# A minibinder against the ribosomal silencing factor RsfS

The starting design is an 89-residue helical minibinder that rests its first and third helices against bacterial RsfS.

Target sequence: MNIDKLAQAIEVLTDMKARDGKIIEVGPYCSYADYFVVVSATSTVHAQAMSSALRSLANGSANPEGYNTGQWILNDLGDIVVHIFLQETRSYYQFDKLWSHAPTVAIDFTPGQHQDIHKQVLSM

Starting design: PSEELKEIAKEYDEIFDIMLEIIPKNIKDKEYDKKILKILKELLEKIKKALEEADEEDREPYEHMKLMVMYFIYVQKKKLEKMDEEENN

Co-folded model of the target and the binder:
């Protein structure tokens, strides 16, 4: 588990003005990741821009799954997977329902507010 | 919606319900996971073929089902890859 990478990813998403974000502790139910970060984008271009901003954390150059459509982009950062959904169609997928059994914490994307992700994750 | 969309949507709903059940259990059953992966790949091909001739009004439902099935395929592949890694240790 890499809590510092989780905090870095959320900082990028905050700077990129992501919306309606959640951290989902999937580790007990998932063999390939410890956390999902789920956010909404206001447009397909906004989703692609957020995905591009996360690439330095993935250490890869290949386009993430779904990048070309901008409707749902899966960004595999290793122990952390970031799901970026187009806001207006996010509910069609029922993604939160698939993982409703896992502990979840909302992300506060308010600009200028201090956010202690390490403390929030430890309290999950 | 067309009769073909209704039939594919029924298959999709059935596999979605299966995934809702098995994901929280995180059961490591390689043969079962391979069967689920095969079903998902077959459904994906049906959706792709249907999209080639779909009426405009049916395209959005097909596209949303396609993206979700692709996600389920990703999930099954990651589970199977992880099991293979654990067998080699």
């Amino acid at each position: 588990m890499n809590i510092d990478k989780l905090a870095q990813a959320i900082e990028v998403l905050t700077d990129m003005k992501a919306r309606d974000g959640k951290i989902i502790e999937v580790g007990p139910y998932c063999s390939y990741a410890d956390y999902f970060v789920v956010v909404s984008a206001t447009s397909t271009v906004h989703a692609q821009a957020m995905s591009s901003a996360l690439r330095s954390l993935a250490n890869g150059s290949a386009n993430p799954e779904g990048y070309n459509t901008g409707q749902w982009i899966l960004n595999d950062l290793g122990d952390i997977v970031v799901h970026i959904f187009l806001q207006e169609t996010r509910s069609y997928y029922q993604f939160d329902k698939l993982w409703s059994h896992a502990p979840t914490v909302a992300i506060d994307f308010t600009p200028g507010q201090h956010q202690d992700i390490h403390k929030q994750v430890l309290s999950m | 919606p067309s009769e073909e969309l209704k039939e594919i949507a029924k298959e999709y709903d059935e596999i979605f319900d299966i995934m809702l059940e098995i994901i929280p259990k995180n059961i490591k059953d390689k043969e079962y996971d391979k069967k689920i992966l095969k079903i998902l790949k077959e459904l994906l091909e049906k959706i792709k073929k249907a999209l080639e001739e779909a009426d405009e009004e049916d395209r959005e439902p097909y596209e949303h089902m396609k993206l979700m099935v692709m996600y389920f395929i990703y999930v099954q592949k990651k589970k199977l890859e992880k099991m293979d890694e654990e067998e080699n240790n």

Helix 3 supplies most of the interface. Its H64, L67, M68 and Y71 cover a largely aromatic patch that includes target W72, Y92, Y93 and F95. Further along, binder Y74 and K78 meet target Y32, and K78 forms a salt bridge with target D76. From helix 1, F16, L20, I23 and P24 follow the target's stretch from Q94 to H101.

Nothing here is measured: the structures and the effects on binding are all computed predictions. Each mutant is built on and compared with the current lead, which at first is the starting design.

## K to H at position 82

This mutant is predicted to bind about as well as the current lead. Lysine and histidine both lie against target S31 from helix 3, so the ring appears to offer nothing new. The lead keeps K82.

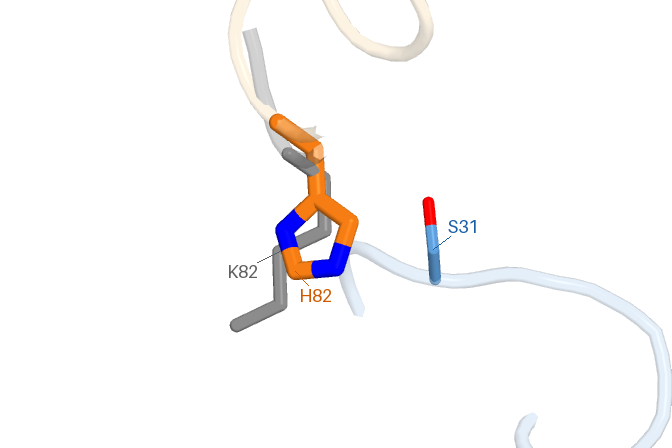
K to H at position 82, with the old side chain in gray, the new one in orange and target S31 in blue. Here and below, any dashes link polar atoms that lie close in one sampled model; some don't hold up in repeat predictions, and the text doesn't count them.

## L to V at position 20 and Y to Q at position 74

The thing to know about this pair is that it greatly weakens the predicted interaction. In the lead, L20 on helix 1 touches target K97 and L98, while Y74 on helix 3 touches target Y32 and L74. The mutant cannot be placed reliably on the target. Losing nonpolar surface from both helices is a plausible cause, but neither change can be singled out, and both are dropped.

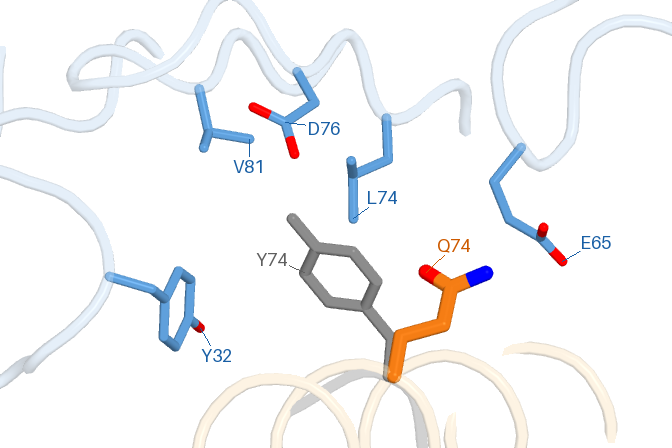
Y to Q at position 74, laid onto the earlier design's pose, with target Y32, E65, L74, D76 and V81.

## L to I at position 67

Per the model, this change probably boosts affinity. Leucine on helix 3 contacts target Q71 and Y93; isoleucine keeps both and adds target W72. Branching closer to the backbone seems to fit the aromatic patch better at no extra size, even though binder M68 loses touch with target L98. This mutant becomes the current lead.

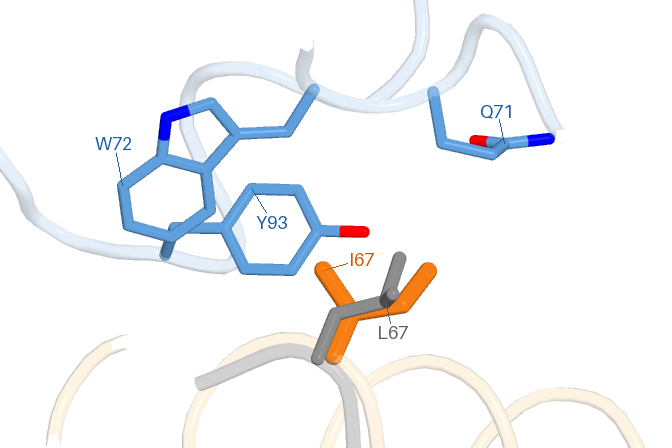
L to I at position 67, with target Q71, W72 and Y93.

## K to E at position 28

The modelled complex is likely no tighter or looser than with the current lead. K28 sits in a binder loop without a lasting target contact, and glutamate only grazes target S31. The position is probably too peripheral for a charge reversal to matter, and K28 stays.

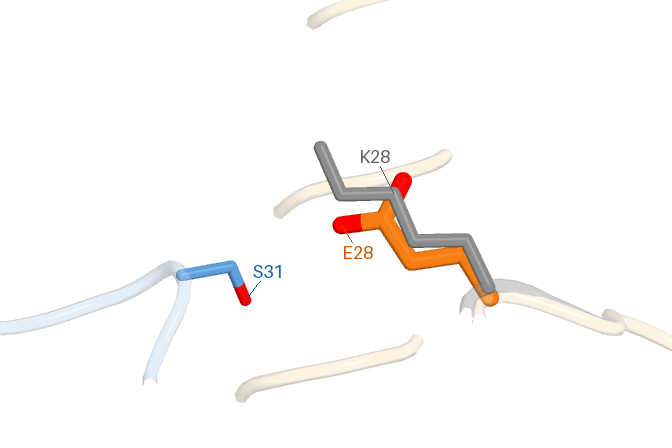
K to E at position 28, with target S31.

## I to V at position 67 and Y to F at position 71

Placed in the current lead, these changes shift predicted binding unfavorably. The shorter valine holds target W72 and Y93 but no longer reaches target Q71. Phenylalanine keeps the tyrosine's partners, target W72, L74, H83 and F95. Elsewhere, binder I23 gains target L98 and binder Y74 hydrogen-bonds to target D76. The lost reach at position 67 may explain the decline, though the missing hydroxyl at 71 is not tested separately. Neither change is kept.

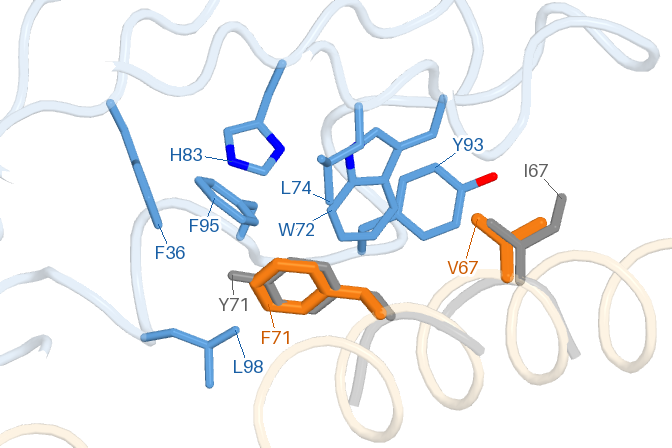
I to V at position 67 and Y to F at position 71, with target W72, L74, H83, Y93 and F95.

## L to W at position 20 and V to L at position 75

The predicted call on this pair is sharply reduced binding. In the lead, L20 lies against target K97 and L98, and V75 on helix 3 just brushes target Y32. Both replacements are larger, so crowding is conceivable, but the mutant has no dependable bound arrangement from which to read a cause. The lead is unchanged.

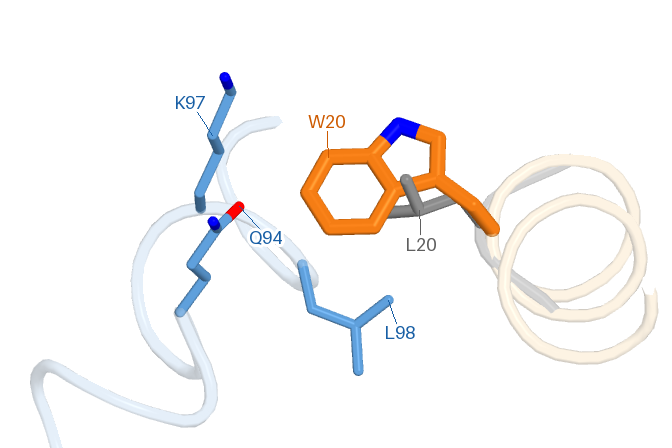
L to W at position 20, with target Q94, K97 and L98.

## M to P at position 68

This mutant is expected to bind far less avidly than the current lead. Proline touches target W72 and Y93 just as methionine does, so the contacts do not explain the loss. The backbone is the likelier cause: proline lacks the amide hydrogen that a helix needs, and it may distort helix 3 in the middle of the binding face. M68 stays.

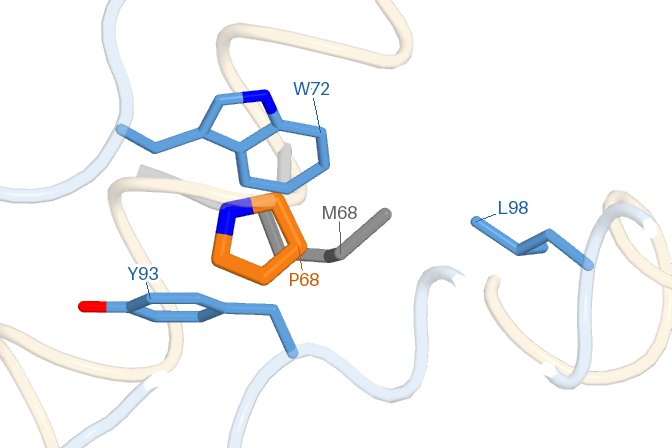
M to P at position 68, with target W72, Y93 and L98.

## F to M at position 16 and H to F at position 64

What matters about this pair is that it severely weakens the computed interaction. F16 on helix 1 rests on target Q94 and L98, whereas methionine finds no stable partner. At position 64, phenylalanine keeps target Y92 and Y93 but loses the histidine's contact with target T89. Binder L20 also lets go of target K97 and binder Y71 of target H83, while binder N26 picks up target C30. This spread suggests a shift in how the binder sits, for which either change could be responsible. Both are discarded.

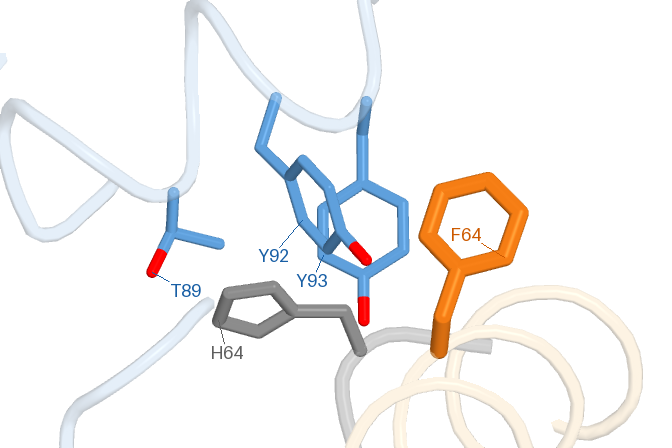
H to F at position 64, with target T89, Y92 and Y93.

## M to W at position 68

Per the model, this change probably lowers affinity by a wide margin. Tryptophan keeps the methionine's contacts with target W72 and Y93 and adds target F95 and L98. Binder I23, M70 and Y74 also gain contacts, with target L98, E65 and D76 respectively. On helix 1, however, F16 loses target Q94 and L98, and L20 loses target K97. The bulky ring may wedge that helix away, so that a local gain costs more next door. The lead keeps M68.

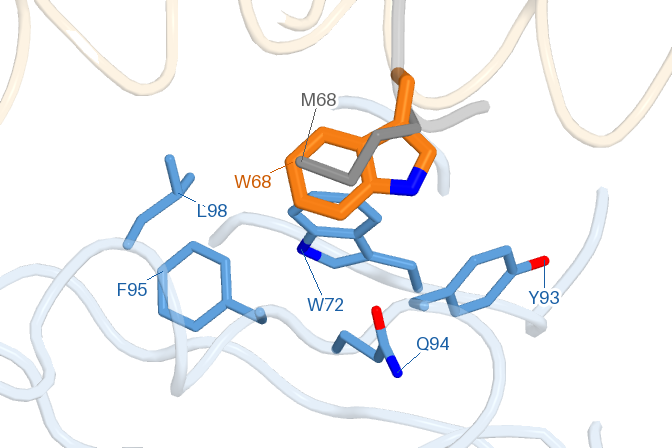
M to W at position 68, with target W72, Y93, Q94, F95 and L98.

## Y to M at position 71

The predicted complex is about as tight as with the current lead. Methionine holds target W72 and L74 but gives up the tyrosine's contacts with target H83 and F95. Meanwhile binder I23 gains target L98, binder N26 hydrogen-bonds to the backbone of target P28, and binder Y74 trades target Y32 for E65. These adjustments may let a flexible nonpolar chain stand in for the ring. Y71 is retained.

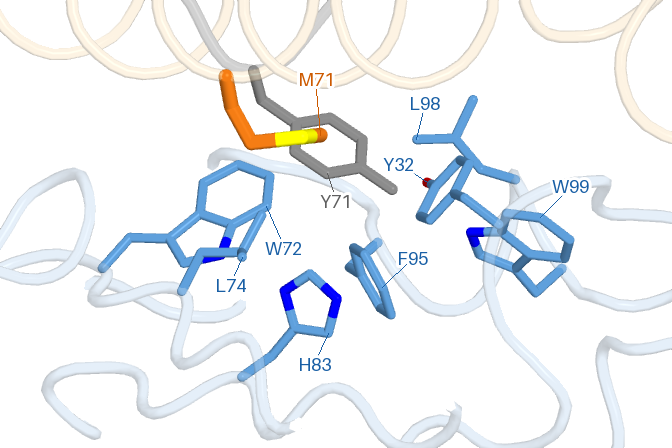
Y to M at position 71, with target W72, L74, H83 and F95.

## K to Y at position 78

In the current lead, this change shifts modelled binding strongly for the worse. K78 on helix 3 lies along target Y32 and pairs its positive charge with target D76. With tyrosine, no trustworthy placement emerges. A bulky neutral ring cannot make the salt bridge, which is a likely reason, although poor fit could also contribute. K78 stays.

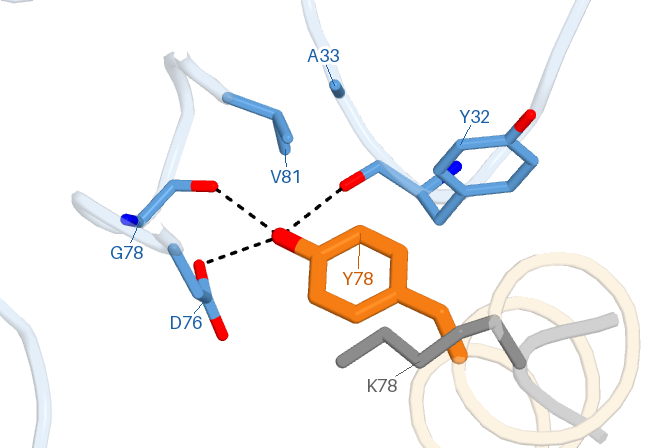
K to Y at position 78, with target Y32, D76 and V81.

## V to M at position 75

The predicted call here is enhanced binding. Valine only skims target Y32, and the longer methionine skims both Y32 and W99 of the target. Binder I23 also gains target L98, and binder N26 gains a hydrogen bond to the backbone of target P28. With such light direct contact, the benefit may come from how the neighboring helix and loop settle. This mutant becomes the current lead, carrying I67 and M75.

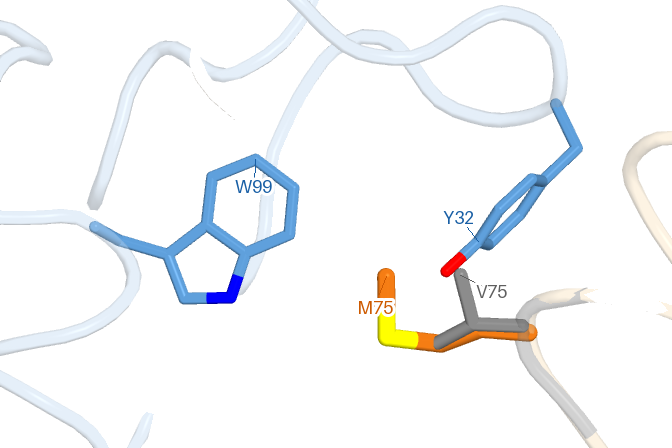
V to M at position 75, with target Y32 and W99.

## H to M at position 64 and Y to I at position 71

This mutant is expected to bind about as avidly as the current lead. H64 now touches only target Y92, and methionine extends to target T89 and Y93 as well. Isoleucine at 71 keeps target W72 and F95 but exchanges target L74 and H83 for F85. Target W72 passes from binder M68 to M70, binder Y74 gains a hydrogen bond to target D76, and binder N26 loses its bond to target P28. Gains and losses may cancel, and neither change is carried forward.

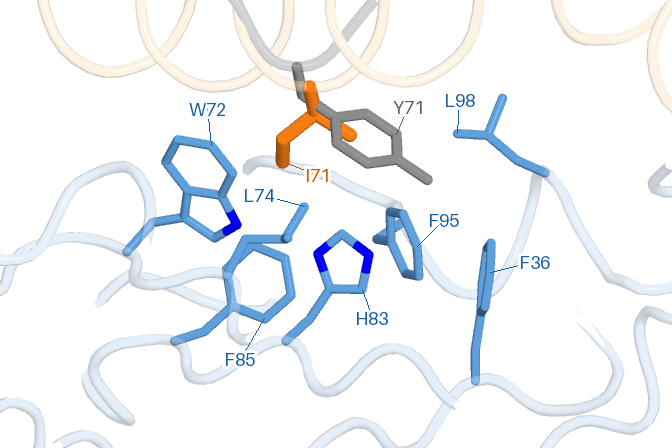
Y to I at position 71, with target W72, L74, H83, F85 and F95.

## E to K at position 4 and Y to W at position 74

The thing to know about these changes is that together they strengthen the predicted interaction. Position 4 on helix 1 has no persistent target contact with either side chain. Binder Y74 touches only target L74 in this lead, whereas tryptophan spans target Y32, E65, L74 and V81. Binder M75 and K79 also settle against target Y32. The contacts suggest that the broader ring covers this surface better, but an effect of the charge reversal is not excluded. Both changes enter the current lead.

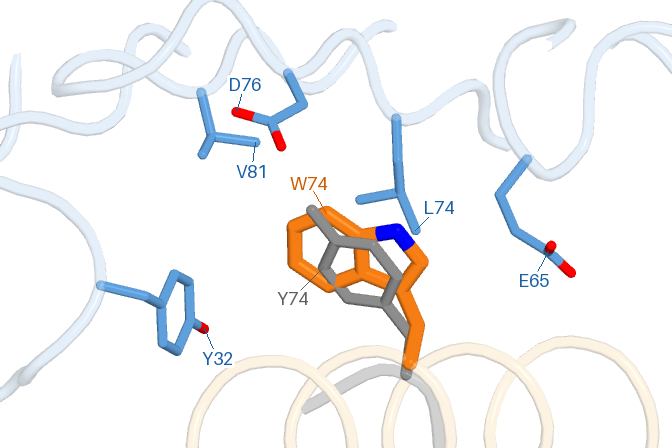
Y to W at position 74, with target Y32, E65, L74, D76 and V81.

## N to F at position 26

Per the model, this change probably leaves affinity much the same. In the binder's loop, N26 touches target Y29 and hydrogen-bonds to the backbone of target P28. Phenylalanine gives up that bond and spreads across target P28, Y29, C30 and S31, apparently an even trade. N26 stays.

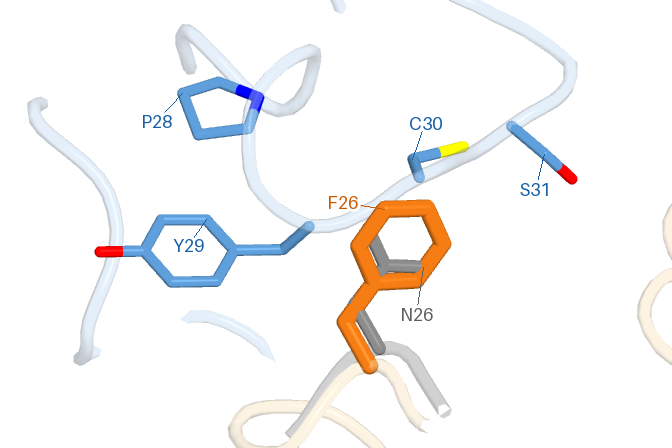
N to F at position 26, with target P28, Y29, C30 and S31.

## W to I at position 74

The modelled complex is likely looser than with the current lead. Isoleucine retains target E65 but loses target Y32, L74 and V81, and binder K79 comes away from target Y32. Because only position 74 differs, this supports the idea that the site rewards a broad ring and that nonpolar character alone is not enough. The lead keeps W74.

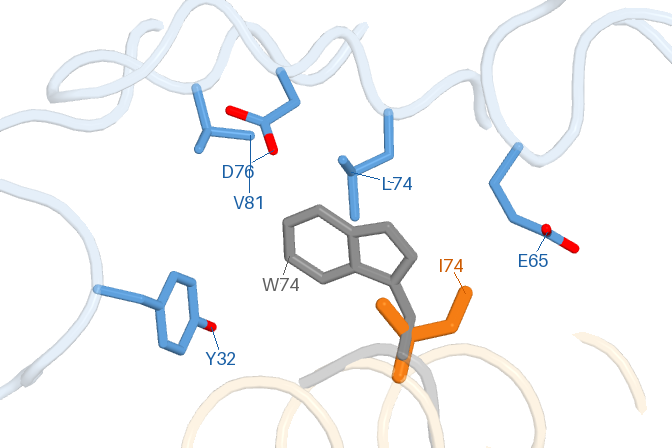
W to I at position 74, with target Y32, E65, L74, D76 and V81.

## L to Q at position 20

Placed in the current lead, this change leaves predicted binding about where it was. Glutamine keeps the leucine's contact with target K97 and loses the one with target L98. Binder F16, I23 and F72 also cover that target leucine in the lead, which may be why a polar side chain of similar size is tolerated. L20 is retained.

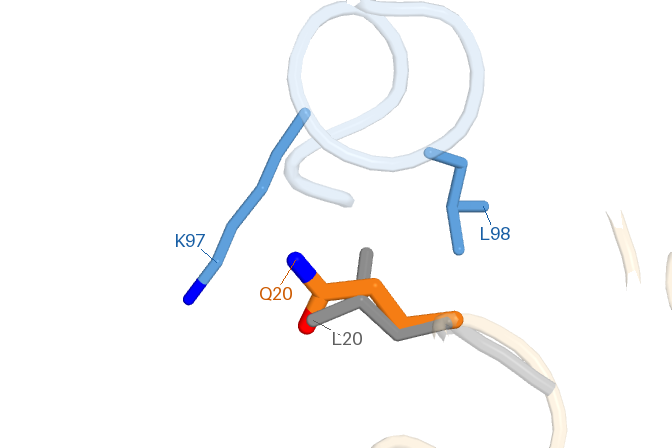
L to Q at position 20, with target K97 and L98.

## The final design and what RsfS wants from a binder

The best design combines E to K at position 4, L to I at position 67, Y to W at position 74 and V to M at position 75. It is predicted to bind far better than the starting design, and its interface is modelled with confidence.

Final design: PSEKLKEIAKEYDEIFDIMLEIIPKNIKDKEYDKKILKILKELLEKIKKALEEADEEDREPYEHMKIMVMYFIWMQKKKLEKMDEEENN

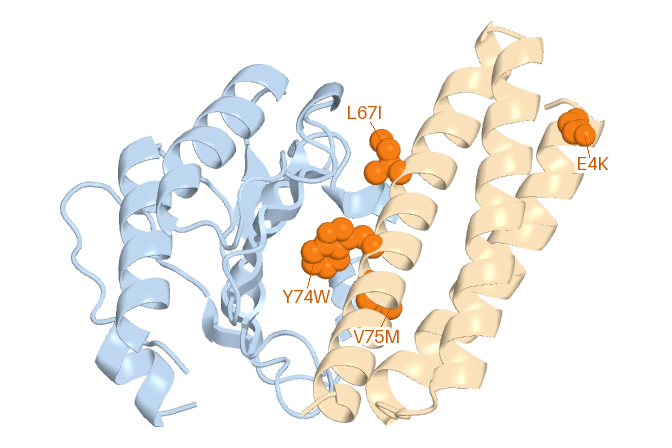
The whole final complex, with the target in pale blue, the binder in pale orange and the side chains that differ from the start as orange spheres.

The predictions favor a helix 3 whose nonpolar face closely fits the patch around target W72, Y93 and F95. That means isoleucine at binder position 67 and methionine at 68, where both proline and tryptophan are very costly. Position 71 is more permissive, accepting methionine about as well as tyrosine.

Around target Y32, they favor a broad aromatic ring at binder position 74, a long flexible methionine at 75, and a lysine at 78 to pair with target D76. On helix 1, they favor keeping F16 against target Q94 and L98: both mutants seen to lose that contact fare much worse, though other contacts shift with it. Glutamine at 20 and the changes tried at 26, 28 and 82 make little predicted difference.

The changes to avoid are proline or great bulk at 68, a smaller branched side chain at 74, and an aromatic ring in place of the charge at 78. Added contact is not sufficient in itself, since the predictions favor side chains that reach more of the target while leaving both helices seated.